Interviewer: The target is a probable chorismate pyruvate-lyase from Nitrincola, with this sequence: MHYSDIPLNGFTRSTWLSAKRRPALSSHWRNWLCDKGSLTEALIRASHGQFSVKLLSQNLAIPTKDEASALGLNPKQRVLIREVELLGHQQPWVYARSVVPVATLKQCHQRLNRLGSRSLGTMLFTDPTIKRGDIELCHFYANGQAYPSRRSVFWIAAHPLLVTEIFLPPMQQITYHPNA

The starting minibinder is: MPRDEFFRRFTRGFSPEARRTVERVVRAANRFFDDVIAGRLSEREERRGLRRLRRRLRRAARLIRREEGADDDDVEILLLFIAAGFVISIVLQ

Structure prediction before any mutation:
Amino acid sequence: MHYSDIPLNGFTRSTWLSAKRRPALSSHWRNWLCDKGSLTEALIRASHGQFSVKLLSQNLAIPTKDEASALGLNPKQRVLIREVELLGHQQPWVYARSVVPVATLKQCHQRLNRLGSRSLGTMLFTDPTIKRGDIELCHFYANGQAYPSRRSVFWIAAHPLLVTEIFLPPMQQITYHPNA
Amino acid sequence: MPRDEFFRRFTRGFSPEARRTVERVVRAANRFFDDVIAGRLSEREERRGLRRLRRRLRRAARLIRREEGADDDDVEILLLFIAAGFVISIVLQ
Repeated sequence: MHYSDIPLNGFTRSTWLSAKRRPALSSHWRNWLCDKGSLTEALIRASHGQFSVKLLSQNLAIPTKDEASALGLNPKQRVLIREVELLGHQQPWVYARSVVPVATLKQCHQRLNRLGSRSLGTMLFTDPTIKRGDIELCHFYANGQAYPSRRSVFWIAAHPLLVTEIFLPPMQQITYHPNA
Repeated sequence: MPRDEFFRRFTRGFSPEARRTVERVVRAANRFFDDVIAGRLSEREERRGLRRLRRRLRRAARLIRREEGADDDDVEILLLFIAAGFVISIVLQ
């Protein structure tokens, strides 16, 4: 049984379940939640290019117990927490929370320093040390609503970080367009 | 919910000019990486933007070392905040 450890004020959640367990989902939500591709590219396509990012907060803080467990951290270990809204047509579509251990930040800083004249896109497509973990699914609950949600651990040279995405109500009406 | 609480604590005691300089580079980094995430930049624009960001970061680091007595740990903390945008652009892109 998972207690509510959500970082969002007033949110509780269901138990995280692996997408590999093929939970019952509509095709709409299966398309959005289970795609291991770039969410931002999918949102750019769905918004016809009217996509933006709004920074909500960025702080060093203690993660939730659930997040610390997912990352294999001591419960009291400080991490960088960055929260954004991903906007389509200036409307909040997705809330994203990134939990990044300091060791992972230091690794990424070293890579940023060694980028040289390469573009970020080139480095990301050619970096074999970047790995994406399995997608886990749940619902977050607030204000009498259930929000389809996912998270994944990502690895950069064996250093993990966690990304959690909560799909906001407008996404119920937004058609997923697969990458060509 | 606290917004930029660490940033305010990190720059506590800095002169208004030094605090503004640090704030400007952090905002510039956030805007740059948000533009990367949003797909608004060509590869050439990414490279140019990254070079510009590095120059501003070096300038800010020199300023806080010289004028505020910041040590290597203080500069590392600033660099970690910049690296956060880079990390997130990797996983969201």

Designer: Every structure and outcome here comes from computation, with nothing measured in an experiment.

Interviewer: What does R54V do, in the binder's third helix?

Designer: It is predicted to be tolerated, and the starting design stays the best so far. Arginine hydrogen-bonds to the backbone of target L112, while the short, nonpolar valine makes no lasting contact. Either that bond matters little, or packing gained elsewhere offsets the loss.

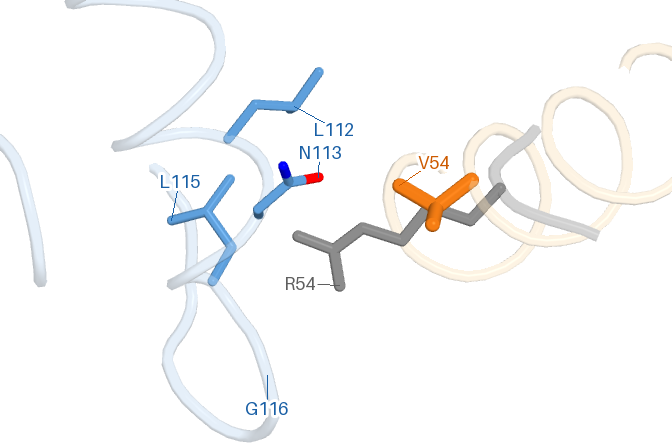
R54V is shown with the old side chain in gray, the new one in orange, and target L112, N113, L115 and G116 in blue. Only one of the repeated predictions is pictured each time, with dashes for its possible hydrogen bonds; a bond that most other predictions lack is treated as absent in the text.

Interviewer: And I37L, in the second helix?

Designer: The modelled interaction stays about the same, so isoleucine remains. Both side chains rest against target T40 and V53. They have the same size and differ in branching, which suggests that this spot accepts some variety in hydrophobic shape.

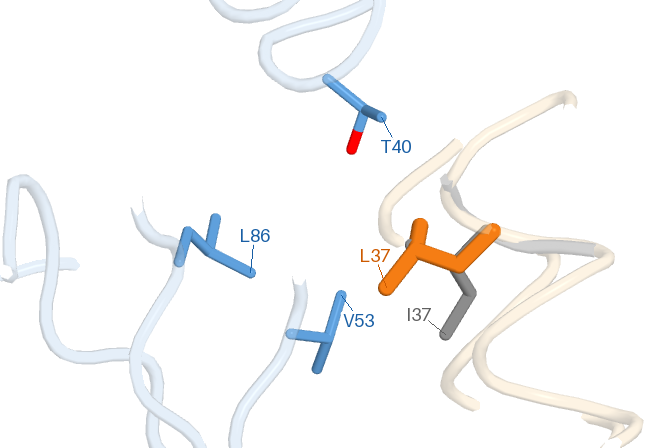
I37L is shown with target T40, V53 and L86.

Interviewer: What about A38V, next door?

Designer: Predicted binding hardly changes, and the mutation is not kept. Alanine touches target F51, and the larger valine reaches S52 as well. Meanwhile, binder R40 loses its hydrogen bond to the target F51 backbone, so gain and loss may cancel.

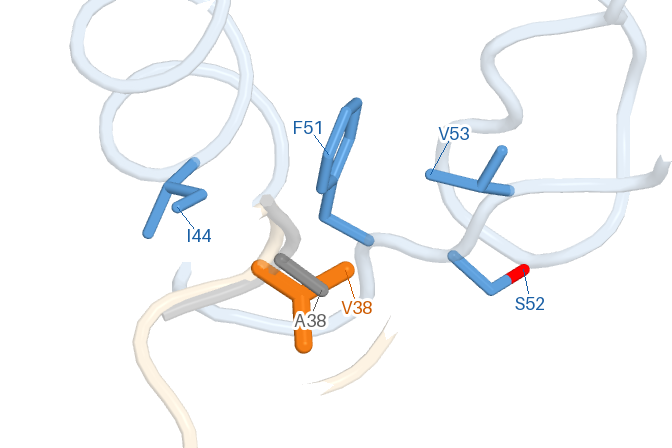
A38V appears beside target I44, F51, S52 and V53.

Interviewer: How does L92I fare, in the binder's tail?

Designer: It is predicted to bind more weakly than the starting design. With leucine, the backbone here hydrogen-bonds to target S38 and T40. With isoleucine, the S38 bond survives, but T40 offers only packing. Branching next to the backbone may make it harder for the tail to form both bonds.

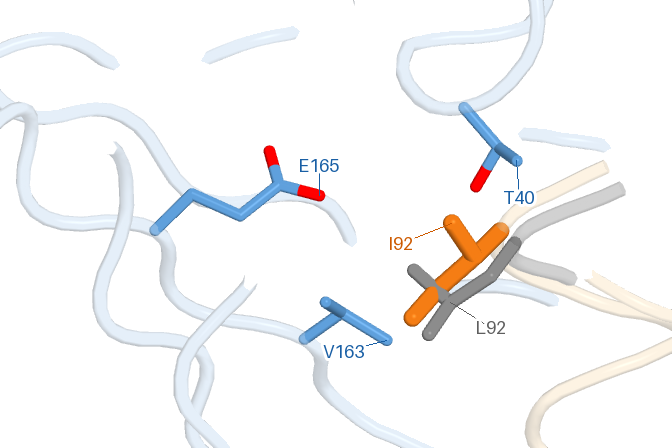
L92I is drawn with target T40, V163 and E165.

Interviewer: What happens with F6I, in the first helix?

Designer: The modelled interaction gets weaker, so phenylalanine stays. It only grazes target N59, whereas isoleucine sits against both N59 and L60. The contacts don't explain the decline, and they show that touching more of the target need not help.

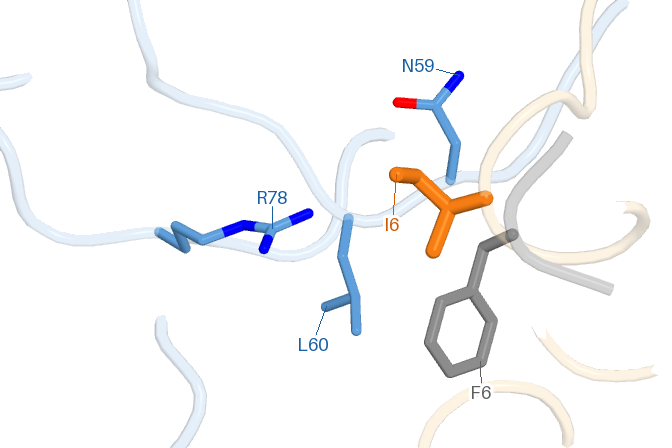
F6I is shown near target N59, L60 and R78.

Interviewer: And L50F, in the third helix?

Designer: That design is a poorer predicted binder and is set aside. Either residue meets target L112 and L115, but with phenylalanine here, binder F86 loses touch with target R111. The ring finds no new partner and may disturb the neighboring packing.

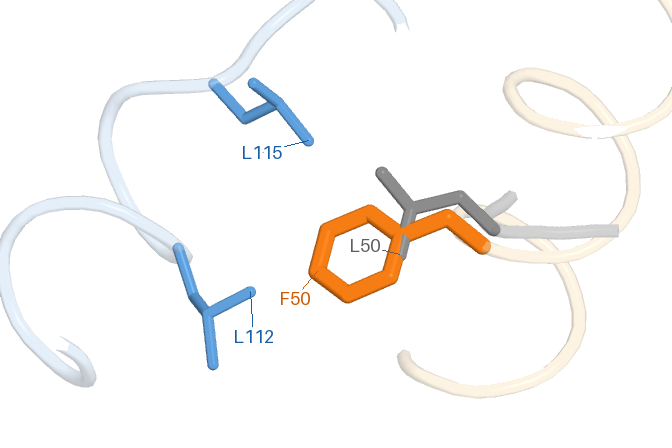
L50F appears with target L112 and L115.

Interviewer: What if R47E and L50V in the third helix come together with A83Y in the fourth?

Designer: The combination is predicted to be damaging, and none of it is kept. Binder R47 lies along target S117, R118 and S119, while glutamate retains only S119. Valine at 50 trades target L112 and L115 for L120. Tyrosine at 83 keeps alanine's contact with target H109, adds a hydrogen bond to it and reaches L112. Losses along the third helix may outweigh those gains, but no single mutation can be blamed.

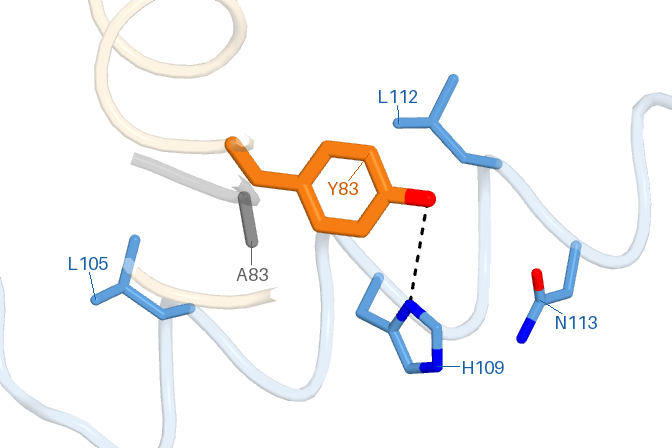
A83Y is shown among target L105, H109, L112 and N113.

Interviewer: What does F86L do, in the fourth helix?

Designer: It weakens the modelled interaction and is dropped. Phenylalanine nestles among target C108, R111, L112, L120 and M123, whereas leucine holds no stable contact. Binder L50 also lets go of target L112 and L115. Being hydrophobic is apparently not enough here, and reach or shape may matter.

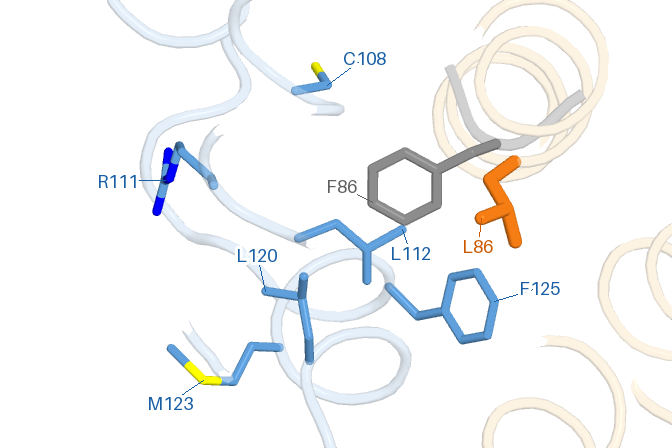
F86L is drawn with target C108, R111, L112, L120, M123 and F125.

Interviewer: And L80V, in the same binder helix?

Designer: Binding is predicted to be weaker, leaving the starting design as the best so far. Leucine spans target L105 and K106, but valine reaches only L105. Binder N30 also loses its hydrogen bond to target R82. Valine may simply be too short to cover this stretch of target helix.

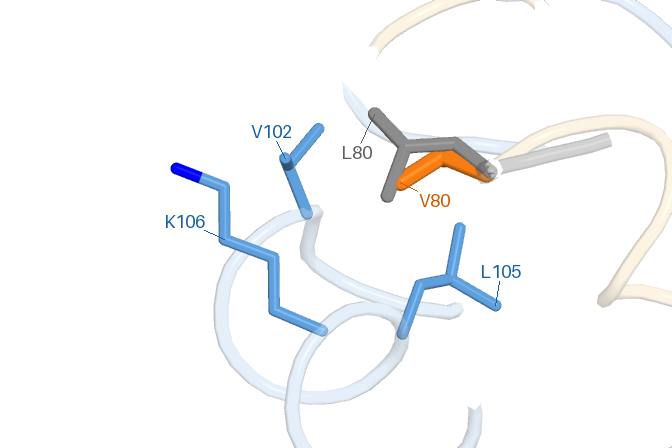
L80V appears beside target V102, L105 and K106.

Interviewer: How do F6W, D34E and F86E fare together, in the first, second and fourth helices?

Designer: This design is predicted to bind more tightly and becomes the best so far, carrying all three forward. Tryptophan at 6 brushes target Q58 and N59, where phenylalanine grazes only N59. At 34, the longer glutamate keeps target V53 but exchanges aspartate's salt bridge to target R82 for a hydrogen bond to the L55 backbone. Glutamate at 86 retains only target L112 from the ring's broad set of partners. The contacts offer no clear reason for the gain, and the credit belongs to the set.

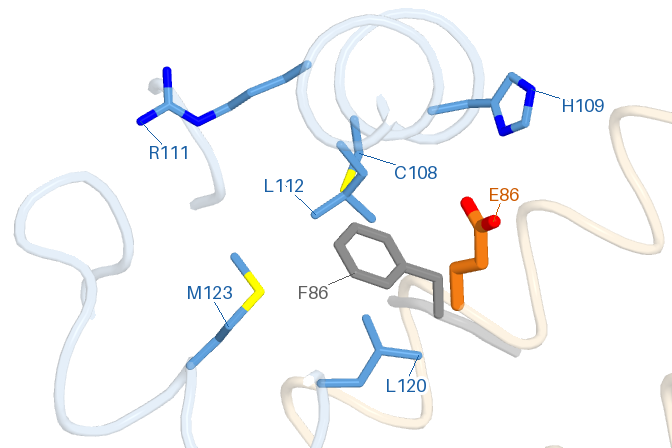
F86E is shown with target C108, H109, R111, L112, L120 and M123.

Interviewer: On that background, what does L79I do in the fourth helix?

Designer: It is predicted to be advantageous and joins the best design so far. Leucine has no persistent target contact in this background, while isoleucine settles against target H109. Binder R47 also gains a hydrogen bond to the target S117 backbone. The different branching may present a better surface to the histidine ring.

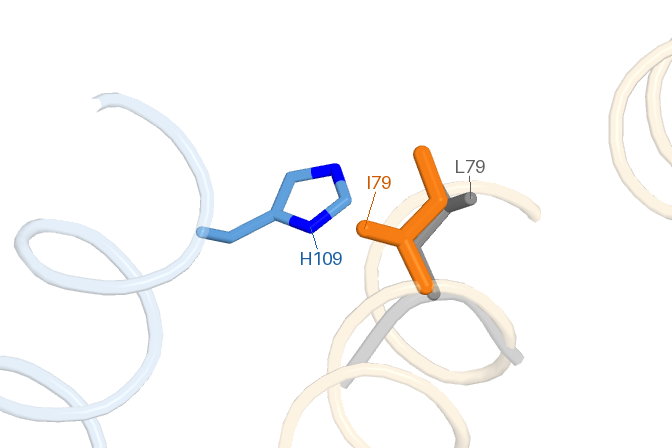
L79I is drawn next to target H109.

Interviewer: What about the opposite swap farther along that helix, I88L?

Designer: The modelled interaction gets weaker, so isoleucine stays. It contacts R82, S98 and V100 on the target's strands, and leucine misses V100. Binder I90 also loses target L120. This surface seems to distinguish between side chains of equal size.

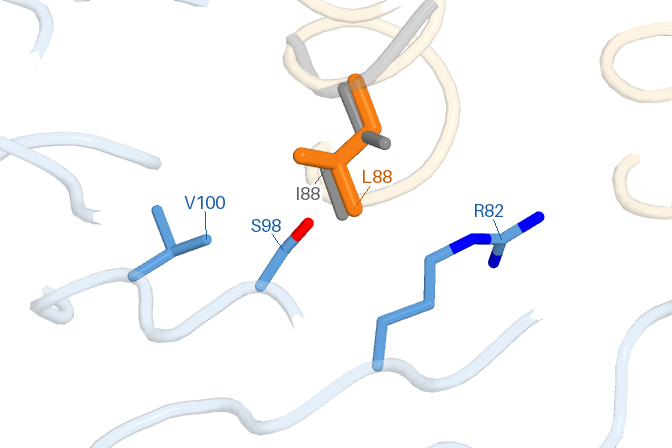
I88L appears with target R82, S98 and V100.

Interviewer: And E86L, in the same helix?

Designer: That is a far poorer predicted binder, and glutamate is retained. Glutamate leans on target L112, while leucine only skims F125. Elsewhere, binder E34 loses its hydrogen bond to the target L55 backbone. Whether it replaces phenylalanine or glutamate, leucine fails to hold target L112, which may contribute to both declines. This does not tell us whether glutamate alone beats phenylalanine.

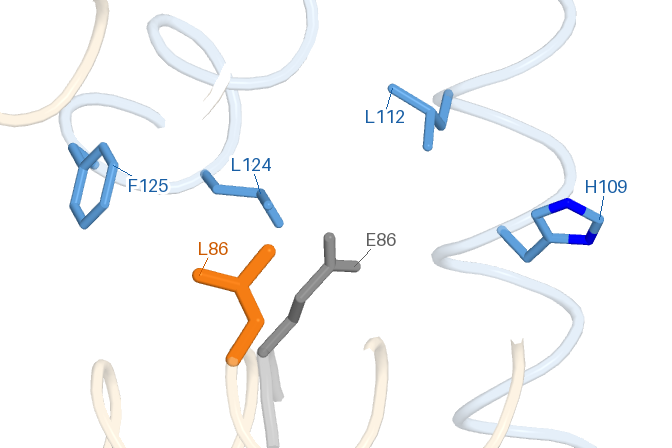
E86L is shown among target H109, L112, L124 and F125.

Interviewer: What comes of A83L, one helical turn earlier?

Designer: The modelled interaction gets stronger, making this the best design so far. Alanine sits against target H109, yet leucine only brushes it, so the local contact doesn't explain the gain. Binder R3, W6 and L80 pick up target S57, L60 and H109, respectively, while some hydrogen bonds from the third helix disappear. The extra bulk may seat the binder a little differently.

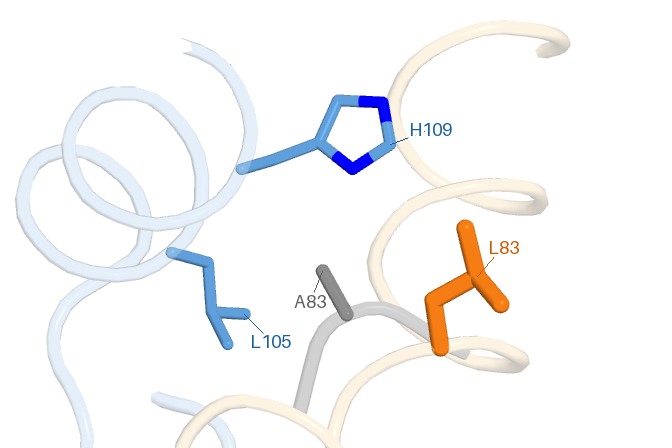
A83L is drawn with target L105 and H109.

Interviewer: How about reversing a charge in the third helix with R54D?

Designer: Predicted binding is about level with the best design so far, which keeps arginine. In this background arginine hydrogen-bonds to target N113. Aspartate instead touches target L120 and bonds to its backbone, and the binder shifts position. New contacts, including binder L50 with target G121 and L124, may make up for those lost at target S117 and S119.

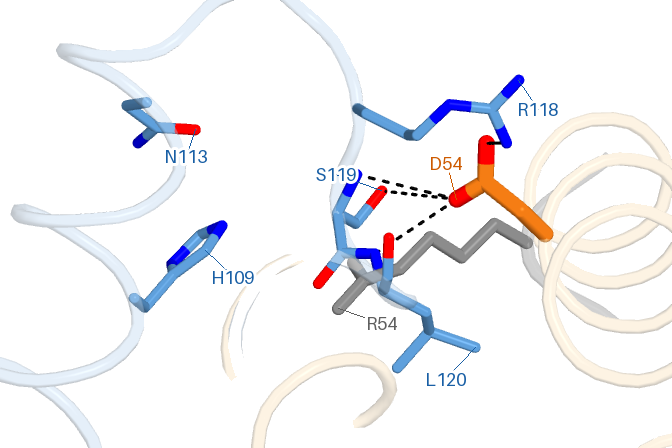
R54D appears with target H109, N113, R118, S119 and L120.

Interviewer: What does L80F do, in the binder's fourth helix?

Designer: It is predicted to be tolerated, with no clear gain, so leucine stays. Phenylalanine keeps leucine's contacts with target L105, K106 and H109 and adds V102. Taken with the valine result, this suggests that the position needs about leucine's reach and gains little from more.

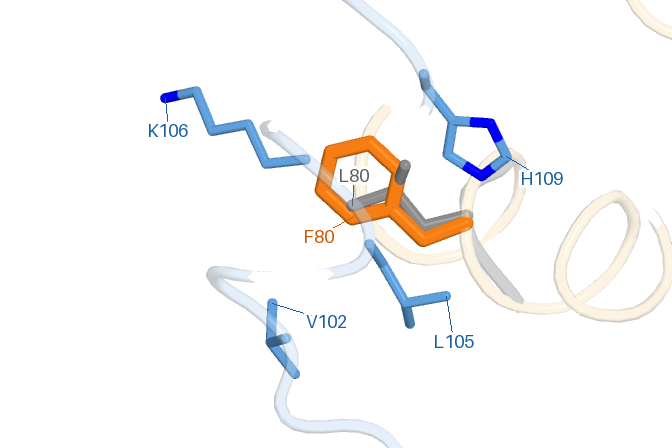
L80F is shown beside target V102, L105, K106 and H109.

Interviewer: And E43K, in the third helix?

Designer: It is predicted to be damaging and is not adopted. Glutamate rests against target S119, whereas lysine finds no steady partner. The binder shifts, and its distant W6 loses both a backbone hydrogen bond to target N59 and contact with L60. The positive charge may be unwelcome near target R118, though that is an inference.

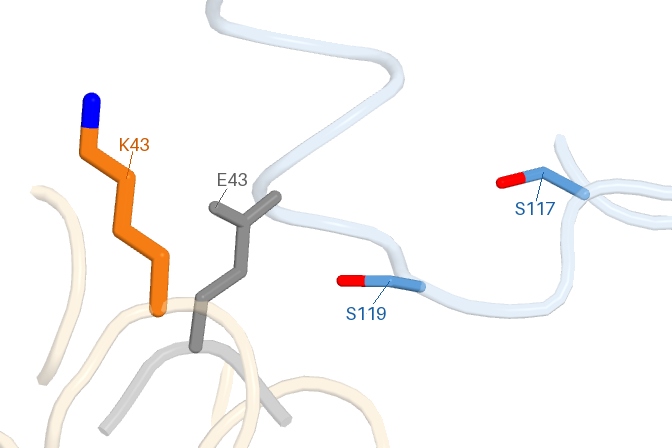
E43K is drawn with target S117 and S119.

Interviewer: Which design is best overall?

Designer: The one carrying F6W, D34E, L79I, A83L and F86E. It is a far better predicted binder than the start, and its interface is modelled with confidence. Its sequence is: MPRDEWFRRFTRGFSPEARRTVERVVRAANRFFEDVIAGRLSEREERRGLRRLRRRLRRAARLIRREEGADDDDVEILILFILAGEVISIVLQ

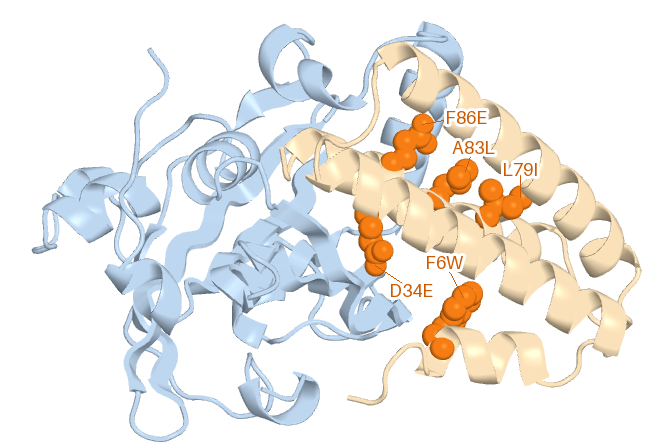
The whole final complex is shown with the target in pale blue, the binder in pale orange and the side chains that differ from the start as orange spheres.

Interviewer: What does this target want from a binder?

Designer: The predictions favor a largely hydrophobic fourth helix that meets both the target's helices and its strands. Binder L80, V87 and I90 cover the helical side, including target L105, C108, L112 and L120. Binder F81, A84, I88 and V91 face the strands, including target L80, V100 and F154. The preferred choices are isoleucine at 79 and 88, leucine at 83, and leucine or phenylalanine at 80, although 79 and 83 make no firm contact in the final model.

Around that core, binder R3, E34, R40, E46 and Q93 hydrogen-bond to the target's backbone. The predictions favor binder W6, E34 and E86 as a set, along with keeping E43, L50 and L92. Binder positions 37, 38 and 54 tolerate the alternatives tried.

They argue most strongly against leucine at 86, and also against valine at 80, leucine at 88, isoleucine at 6 or 92, phenylalanine at 50, lysine at 43, and the combination of R47E, L50V and A83Y. On this target, the shape of a side chain appears to count as well as its hydrophobicity.